Interviewer: The site on this target poses an awkward chemical problem: a greasy patch interrupted by positive charge, with exposed strand backbone alongside. A binder has to bury oil, answer charge and satisfy polar backbone all at once. The target is a DUF1499 domain-containing protein from a Nitrospirales bacterium, and the binder is a 63-residue minibinder.

Target sequence: MKAKTSFHDALPPCPDRPNCVSSQATDSSHFIEPIQFPGSPADAWAVLKFALQSLPRTRVIEESGWYLRAEVKSRVFGFIDDVEFLLDVQKGVIHVRSASRIGYGDLGVNRNRIEHVRKMFR

Starting binder sequence: DDDASDEAIAKLFEGMSDEEMVRFFKENGGDFEGMKRRFSAASDDPEISKAAARLLRAYAKSQ

Modelled complex:
């Protein structure tokens, strides 16, 4: 499914590790607020893509409709965090997920990344 | 904060033996040659630099 262009209606759940945040998580330890935005979905999507360009070593891997997935590589060791966005036109928010592929903890990096992106919508 | 992910990785390595660390890096898609090229550009963070040097030394011994 995800290897082909398809409709995206939800982001993947967080694994049971403290290295993932999601606006669709139901538990408080993984939960982060979705991004709220002023104006049109199209303008918000452009702001999102501009914000991602401000993140170092970030590469957009997939963009389809109101879904976007990017990979963020760490500078020294080169490990990848996955960052995903899904704009919900009905609710007027961008759902988010940021997760490290390896390790147990992330020293708050995934939460801080989403908060950095959120600031671009203010 | 560009360093935050590498700080987390360096901390993870503190709990591993040299052999475990090298195996972990390989098994999770690590690129030793790429890291060697970036080593001099490593963070001013001494813990990241220490972990990177340790990893490279352990890799060299495993060859």
């Amino acid at each position: 499914m995800k290897a082909k262009t398809s409709f995206h209606d939800a982001l993947p759940p967080c694994p049971d590790r403290p290295n993932c945040v999601s606006s669709q998580a139901t538990d408080s330890s993984h939960f982060i607020e979705p991004i709220q935005f002023p104006g049109s979905p199209a303008d918000a999507w452009a702001v999102l893509k501009f914000a991602l360009q401000s993140l170092p070593r970030t590469r957009v891997i997939e963009e389809s409709g109101w879904y976007l997935r990017a990979e963020v590589k760490s500078r020294v060791f080169g490990f990848i965090d996955d960052v995903e966005f899904l704009l919900d036109v009905q609710k007027g928010v961008i759902h988010v997920r940021s997760a490290s592929r390896i390790g147990y903890g992330d020293l708050g990096v995934n939460r801080n990344r989403i908060e950095h992106v959120r600031k671009m919508f203010r | 904060d560009d360093d935050a992910s590498d700080e987390a990785i360096a901390k993870l390595f503190e709990g591993m033996s040299d052999e475990e660390m090298v195996r972990f890096f390989k098994e999770n898609g690590g690129d030793f040659e790429g890291m060697k090229r970036r080593f001099s550009a490593a963070s001013d963070d001494p813990e990241i630099s220490k972990a990177a040097a340790r990893l490279l030394r352990a890799y060299a011994k495993s060859q």

Interviewer: Where do those features sit?

Designer: On the target, V76, F77, F79, I102, L107 and V109 supply the greasy surface, R57 and R75 the positive charge, and S74 and D81 more polar spots. The binder is a bundle of four helices, with helix 1 lying across much of the site. Structures and binding effects here are all computed; they may be plausible, but nothing has been measured.

Interviewer: Start with D6F+A51I. Beneficial, detrimental or neutral?

Designer: Detrimental, by a large predicted margin, so the start remains the running best. Binder D6, on helix 1, hydrogen-bonds through its side chain to target S74 and to the backbone of R75, V76 and F77. A51, on helix 4, only grazes F77. The variant has no reliable modelled pose, so its new contacts can't be read. Phenylalanine can't replace aspartate's hydrogen bonds, which probably hurts, but the two mutations aren't separated.

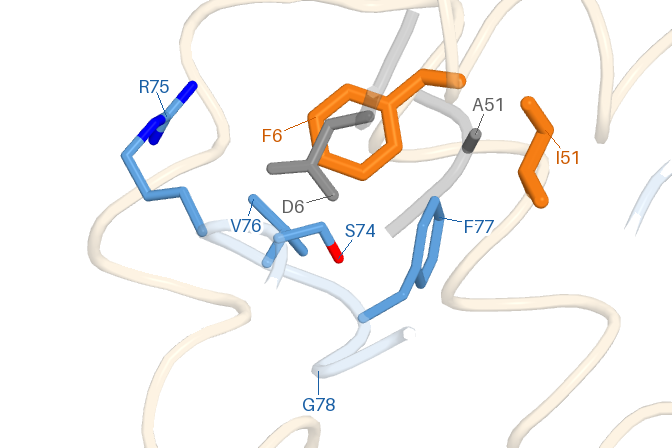
D6F+A51I on the binder, with target S74, R75, V76, F77 and G78; the old side chains are gray, the new ones orange and the target's residues blue. Each close-up shows one of several predicted models, with close polar atoms joined by dashes; the text goes by what most predictions agree on, which may be fewer bonds.

Interviewer: D6M+I9M changes the same aspartate along with a helix 1 isoleucine. Harmful or helpful to the complex?

Designer: Harmful, and again the predicted drop is large; the start stays in place. Binder I9 normally rests against target F77 and F79, while D6 makes the hydrogen bonds I described. Once more the model can't place the variant with confidence. Methionine is greasy and uncharged, so losing D6's polar role is a likely part of the cost, though I9M could contribute.

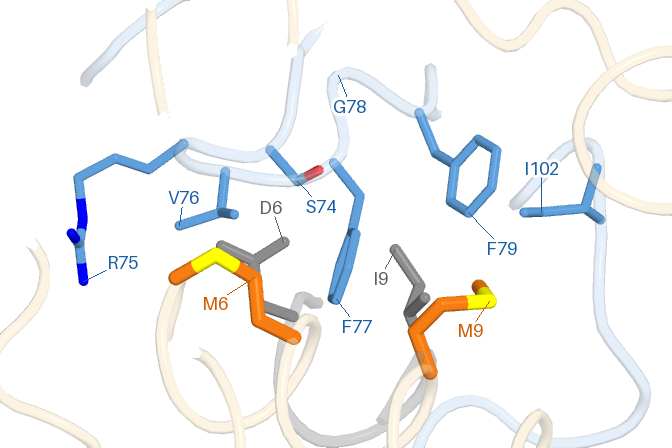
D6M+I9M on the binder, with target S74, R75, V76, F77, G78, F79 and I102.

Interviewer: A4Y+F24W enlarges one side chain on helix 1 and one on helix 2. Would that make binding worse or better?

Designer: Worse, according to the prediction, and the start is kept. Y4 still touches target V109, as A4 did, and W24 still covers F79 and I102, as F24 did. Around them, binder D2 loses its salt bridge with target R57, L12 loses G103, and R38 comes near K73, a like charge. The added bulk may be disturbing its neighbors, but which mutation is responsible is unclear.

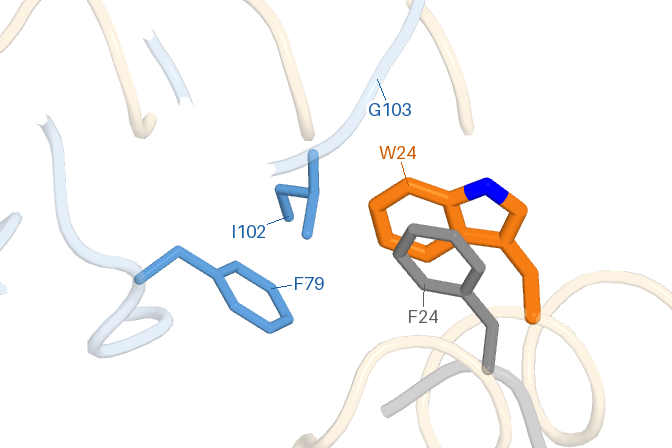
F24W on the binder, with target F79, I102 and G103.

Interviewer: Next, A10W+R38Y, on helices 1 and 3. Does it raise, lower or preserve binding?

Designer: It lowers predicted binding, and the running best is unchanged. W10 gains real contact with target F77, which A10 only grazed. Y38 lies against R75 and V76, but R38's side chain had hydrogen-bonded to the backbone of both, and that is gone. Elsewhere, binder E7 reaches L107 and D31 pairs with K73, while A52 loses F77. Perhaps the extra aromatic surface doesn't repay the lost hydrogen bonding.

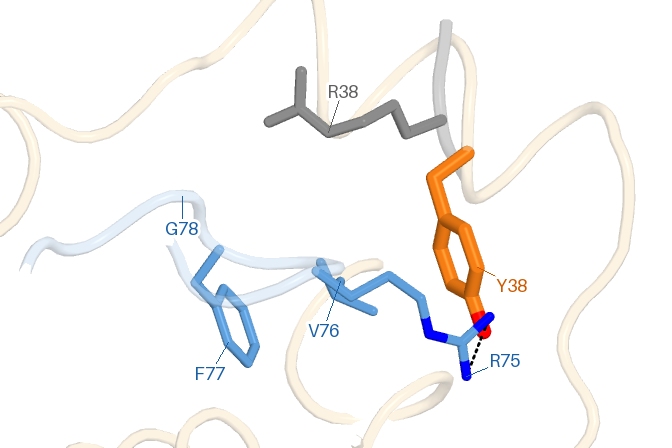
R38Y on the binder, with target R75, V76, F77 and G78.

Interviewer: D2F+A51K puts an aromatic ring in the N-terminal loop and a charge on helix 4. Does it reduce affinity?

Designer: Yes, predicted affinity seems to decrease, so the start carries on. D2 touches target P56 and forms salt bridges with R57 and R75. F2 instead packs against target L55, P56 and H116. Binder D3 picks up a salt bridge with R57, but F24 loses F79. K51 merely grazes F77, just as A51 did. A neutral ring can't pair with arginine as aspartate does, which may explain part of the loss.

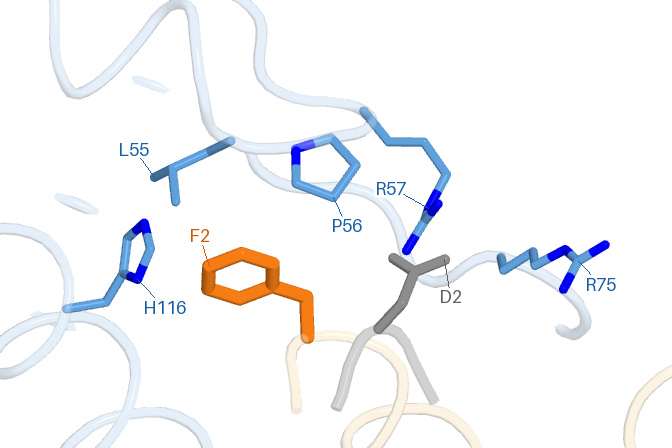
D2F on the binder, with target L55, P56, R57, R75 and H116.

Interviewer: A4V+A10I is a gentler enlargement along helix 1. Does it outperform the running best?

Designer: No, it is predicted to underperform, and the start holds. V4 keeps A4's contact with target V109, and I10 grazes F77 much as A10 did. The one recorded loss is between binder F24 and target F79. That is thin evidence, and the contacts don't really explain the result.

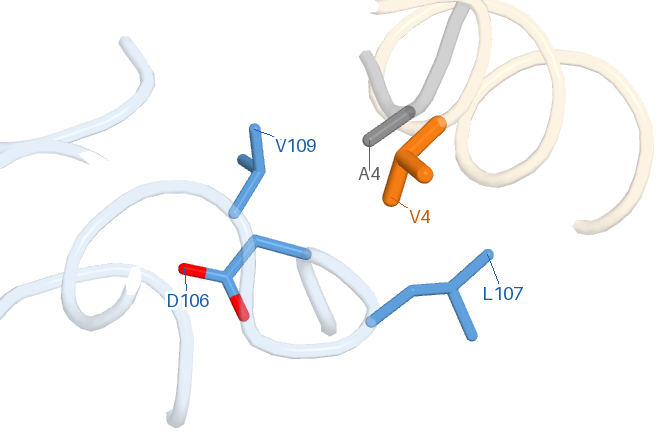
A4V on the binder, with target D106, L107 and V109.

Interviewer: F25Y+G30Q adds polar groups on helix 2 and in the loop after it. Beneficial, detrimental or neutral?

Designer: Beneficial, by prediction, and this variant becomes the running best. F25 already covered target F77 and F79; Y25 keeps both and adds a side-chain hydrogen bond to the backbone of F77. G30 only brushed F79, whereas Q30 packs against G78 and F79 and hydrogen-bonds to G78's backbone. Binder A51 also settles on F77, though R38 now sits near the like-charged K73. Adding polar bonds without giving up greasy contact probably helps, but the pair shares the credit.

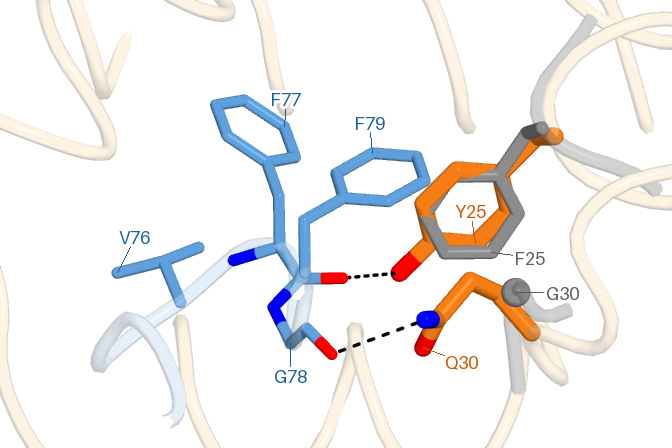
F25Y+G30Q on the binder, with target V76, F77, G78 and F79.

Interviewer: With both of those carried forward, try E7I on helix 1. Helpful or harmful?

Designer: Helpful, the prediction says, and E7I joins the running best. E7 barely met target L107; I7 packs firmly against it. A greasy side chain suits leucine better than a charged one does, and since this mutation stands alone, the predicted gain belongs to it.

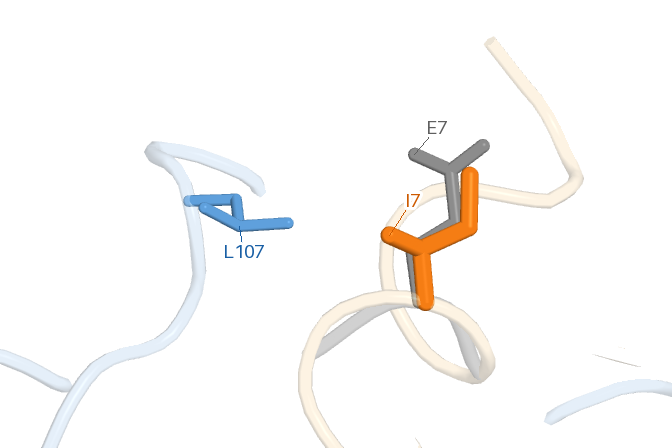
E7I on the binder, with target L107.

Interviewer: S5E is also on helix 1. Would it make this binder better or worse?

Designer: Worse, as modelled, so the running best keeps S5. The serine lightly touches target S74, D81, V109 and R113. E5 makes fuller contact with S74 and V109, but its negative charge lies close to that of D81. Repulsion between the two likely outweighs the added contact.

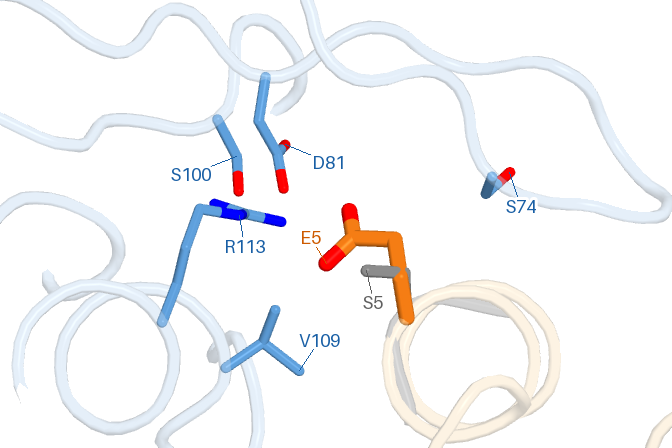
S5E on the binder, with target S74, D81, S100, V109 and R113.

Interviewer: What of D6W+R38F? Does it raise, lower or preserve binding?

Designer: It lowers it, with a large predicted loss, and the running best stands. D6 still has its hydrogen bonds to target S74 and to the backbone of R75, V76 and F77; R38 now packs on V76 and bonds to its backbone. Neither replacement gets a trustworthy pose. Tryptophan and phenylalanine are poor stand-ins for two charged, hydrogen-bonding side chains, which fits the result without dividing the blame.

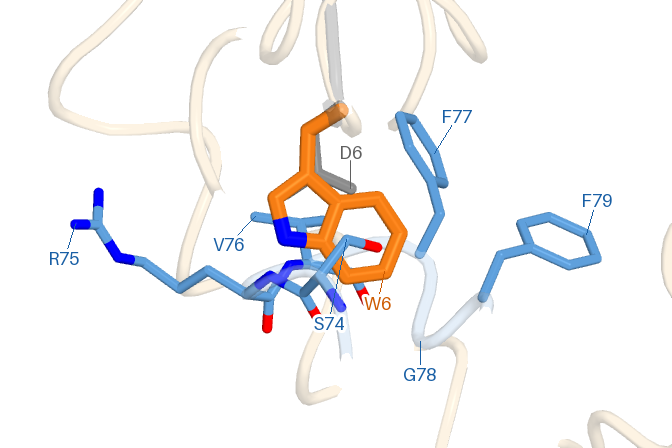
D6W on the binder, laid onto the earlier design's pose, with target S74, R75, V76, F77, G78 and F79.

Interviewer: S5L+A42L puts leucines on helix 1 and in the loop after helix 3. Does it reduce affinity?

Designer: Yes, predicted affinity seems to fall a long way, and neither mutation is kept. L5 packs against target S74 and D81 but no longer touches V109 or R113. A42 had sat snugly on R75, while L42 only grazes it. Leucine offers nothing to D81's charge, a plausible part of the problem, though the pair leaves the cause open.

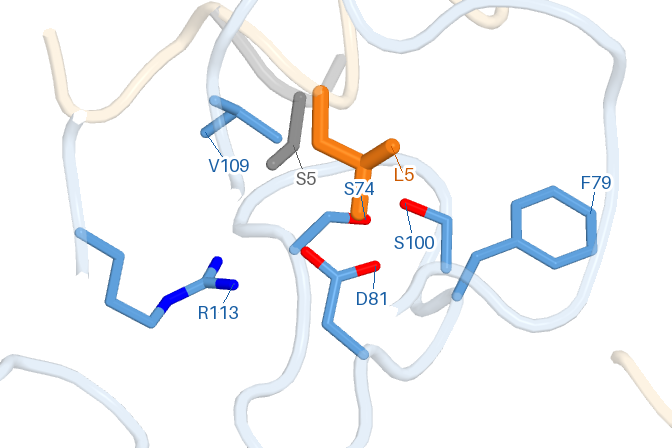
S5L on the binder, with target S74, F79, D81, S100, V109 and R113.

Interviewer: R38K keeps the positive charge on helix 3. Does it outperform the running best?

Designer: No, it is predicted to underperform, and R38 stays. K38 only skims target S74, R75 and V76, losing both the packing on V76 and the hydrogen bond to its backbone. Charge is conserved here, so charge alone doesn't seem to be what makes R38 useful; its hydrogen bonding and packing probably matter more.

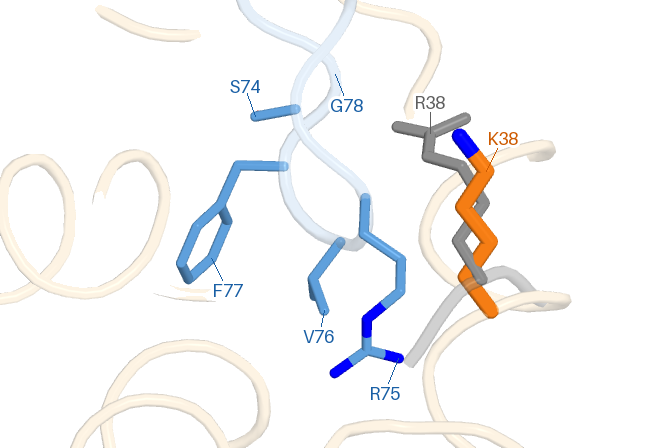
R38K on the binder, with target S74, R75, V76, F77 and G78.

Interviewer: I9M now comes without a partner. Beneficial, detrimental or neutral?

Designer: Detrimental, in the prediction, so I9 remains. Yet M9 holds on to target F77 and F79 and adds I102, and binder N28 gains I102 too. Only L12's contact with G103 disappears. The contact list doesn't account for the loss; methionine's greater flexibility is one possible reason.

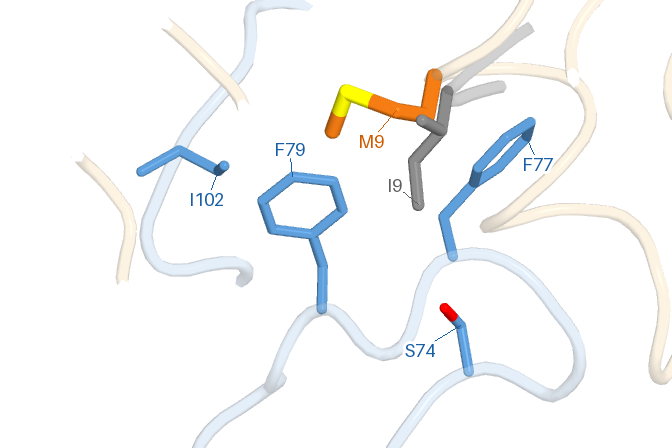
I9M on the binder, with target S74, F77, F79 and I102.

Interviewer: D3S removes a negative charge near the start of helix 1. Helpful or harmful?

Designer: Neither; it is predicted to be roughly neutral, and the running best is left as it was. D3 forms a salt bridge with target R75, and S3 has no steady contact. D2 also lets go of R75, but binder D44 pairs with it instead. That substitute partner may be why the loss is tolerated.

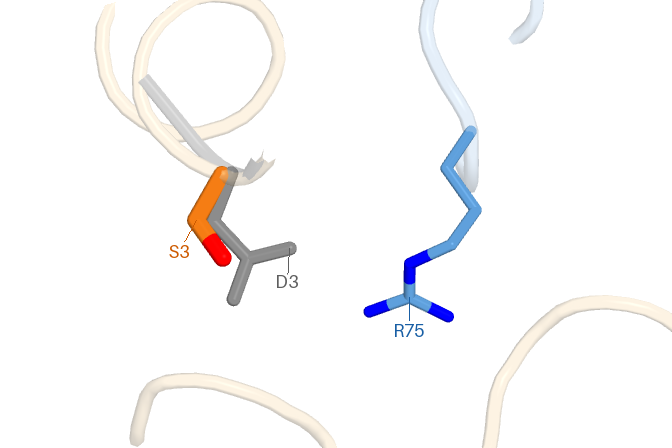
D3S on the binder, with target R75.

Interviewer: S43D+L55F adds a charge near R75 and a larger ring on helix 4. Better or worse?

Designer: Worse, and by a wide predicted margin; the running best is unchanged. D43 does gain a salt bridge with target R75, where S43 only grazed it, but D2 loses its own. Binder L55 had packed on target F77, and F55 finds no steady contact. Q30's hydrogen bond to G78's backbone goes as well. The ring may be too large for leucine's place, though the two mutations aren't tested apart.

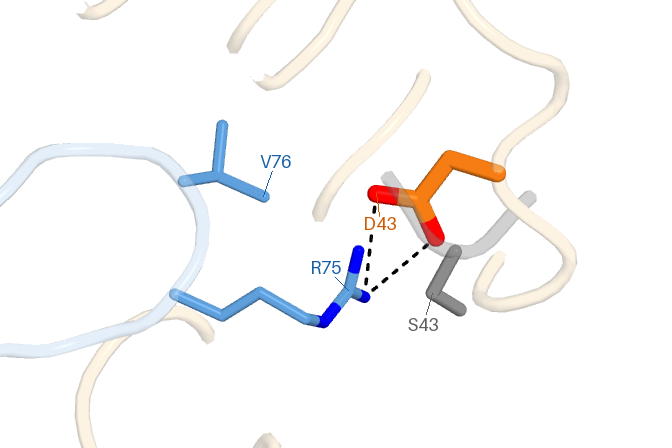
S43D on the binder, with target R75 and V76.

Interviewer: I48M, also on helix 4: does it raise, lower or preserve binding?

Designer: It lowers predicted binding, so I48 is retained. The isoleucine packs against target V76 and F77; M48 keeps only V76. Binder F39 gains V76, but A51 loses F77. Reduced cover over that phenylalanine is the likely cost.

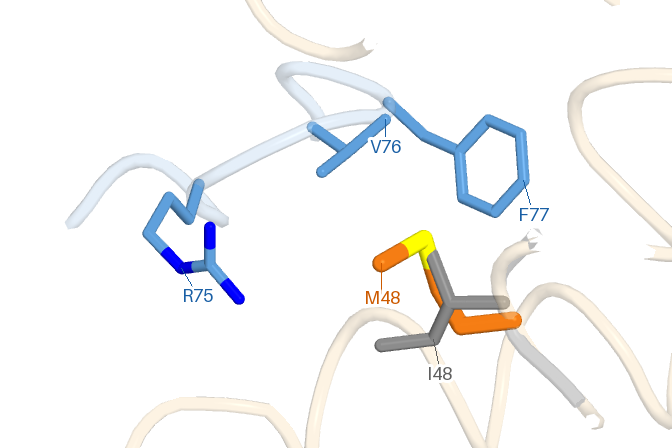
I48M on the binder, with target R75, V76 and F77.

Interviewer: And D3H, back on helix 1? Does it reduce affinity?

Designer: No, predicted affinity seems steady, and the running best keeps D3. H3 replaces the aspartate's salt bridge to target R75 with a hydrogen bond. Keeping a polar link to the arginine may be enough here.

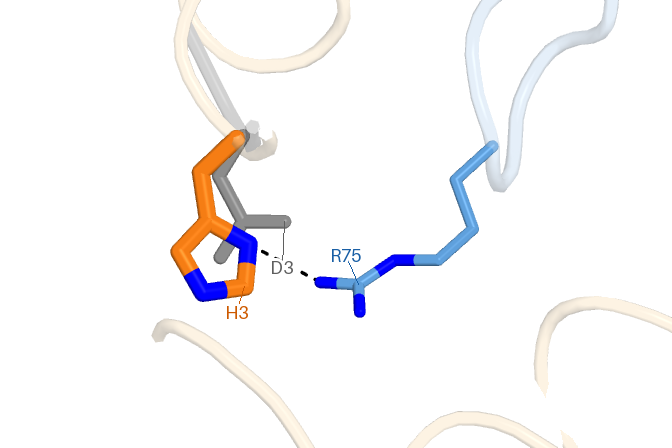
D3H on the binder, with target R75.

Interviewer: So which design ends up on top?

Designer: The start plus F25Y+G30Q and E7I, predicted to bind far better than the start itself.

Overall best binder sequence: DDDASDIAIAKLFEGMSDEEMVRFYKENGQDFEGMKRRFSAASDDPEISKAAARLLRAYAKSQ

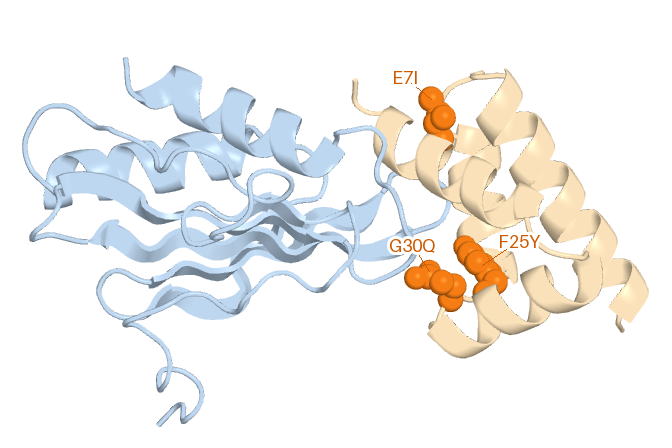
The whole final complex, with the target pale blue, the binder pale orange and the side chains that differ from the start as orange spheres.

Interviewer: What does this target want from a binder?

Designer: The predictions favor a greasy core with well-placed polar groups. Around target F77 and F79, they favor isoleucine at binder positions 9 and 48, where methionine alone is marked down each time. L55 also covers F77, and its one replacement, phenylalanine, fares badly alongside S43D. At position 7, isoleucine suits target L107 better than glutamate.

Interviewer: And the polar positions?

Designer: Keep D6 for S74 and the neighboring backbone: phenylalanine, methionine and tryptophan all come with large predicted losses, though always beside a second mutation. Keep R38 as well, since even lysine falls short. Tyrosine at 25 and glutamine at 30 look good as a pair, reaching backbone while still packing. Negative charge near R57 and R75 seems useful, but position 3 is forgiving, and D2F was tested only with A51K.

Interviewer: What should a designer avoid?

Designer: Avoid negative charge at position 5, next to target D81; leucine there also does poorly, though only tested with A42L. Be wary of enlarging A4 or A10, since no pair containing such a change is predicted to help. Above all, don't count contacts alone: I9M gains some and is still predicted to bind less well.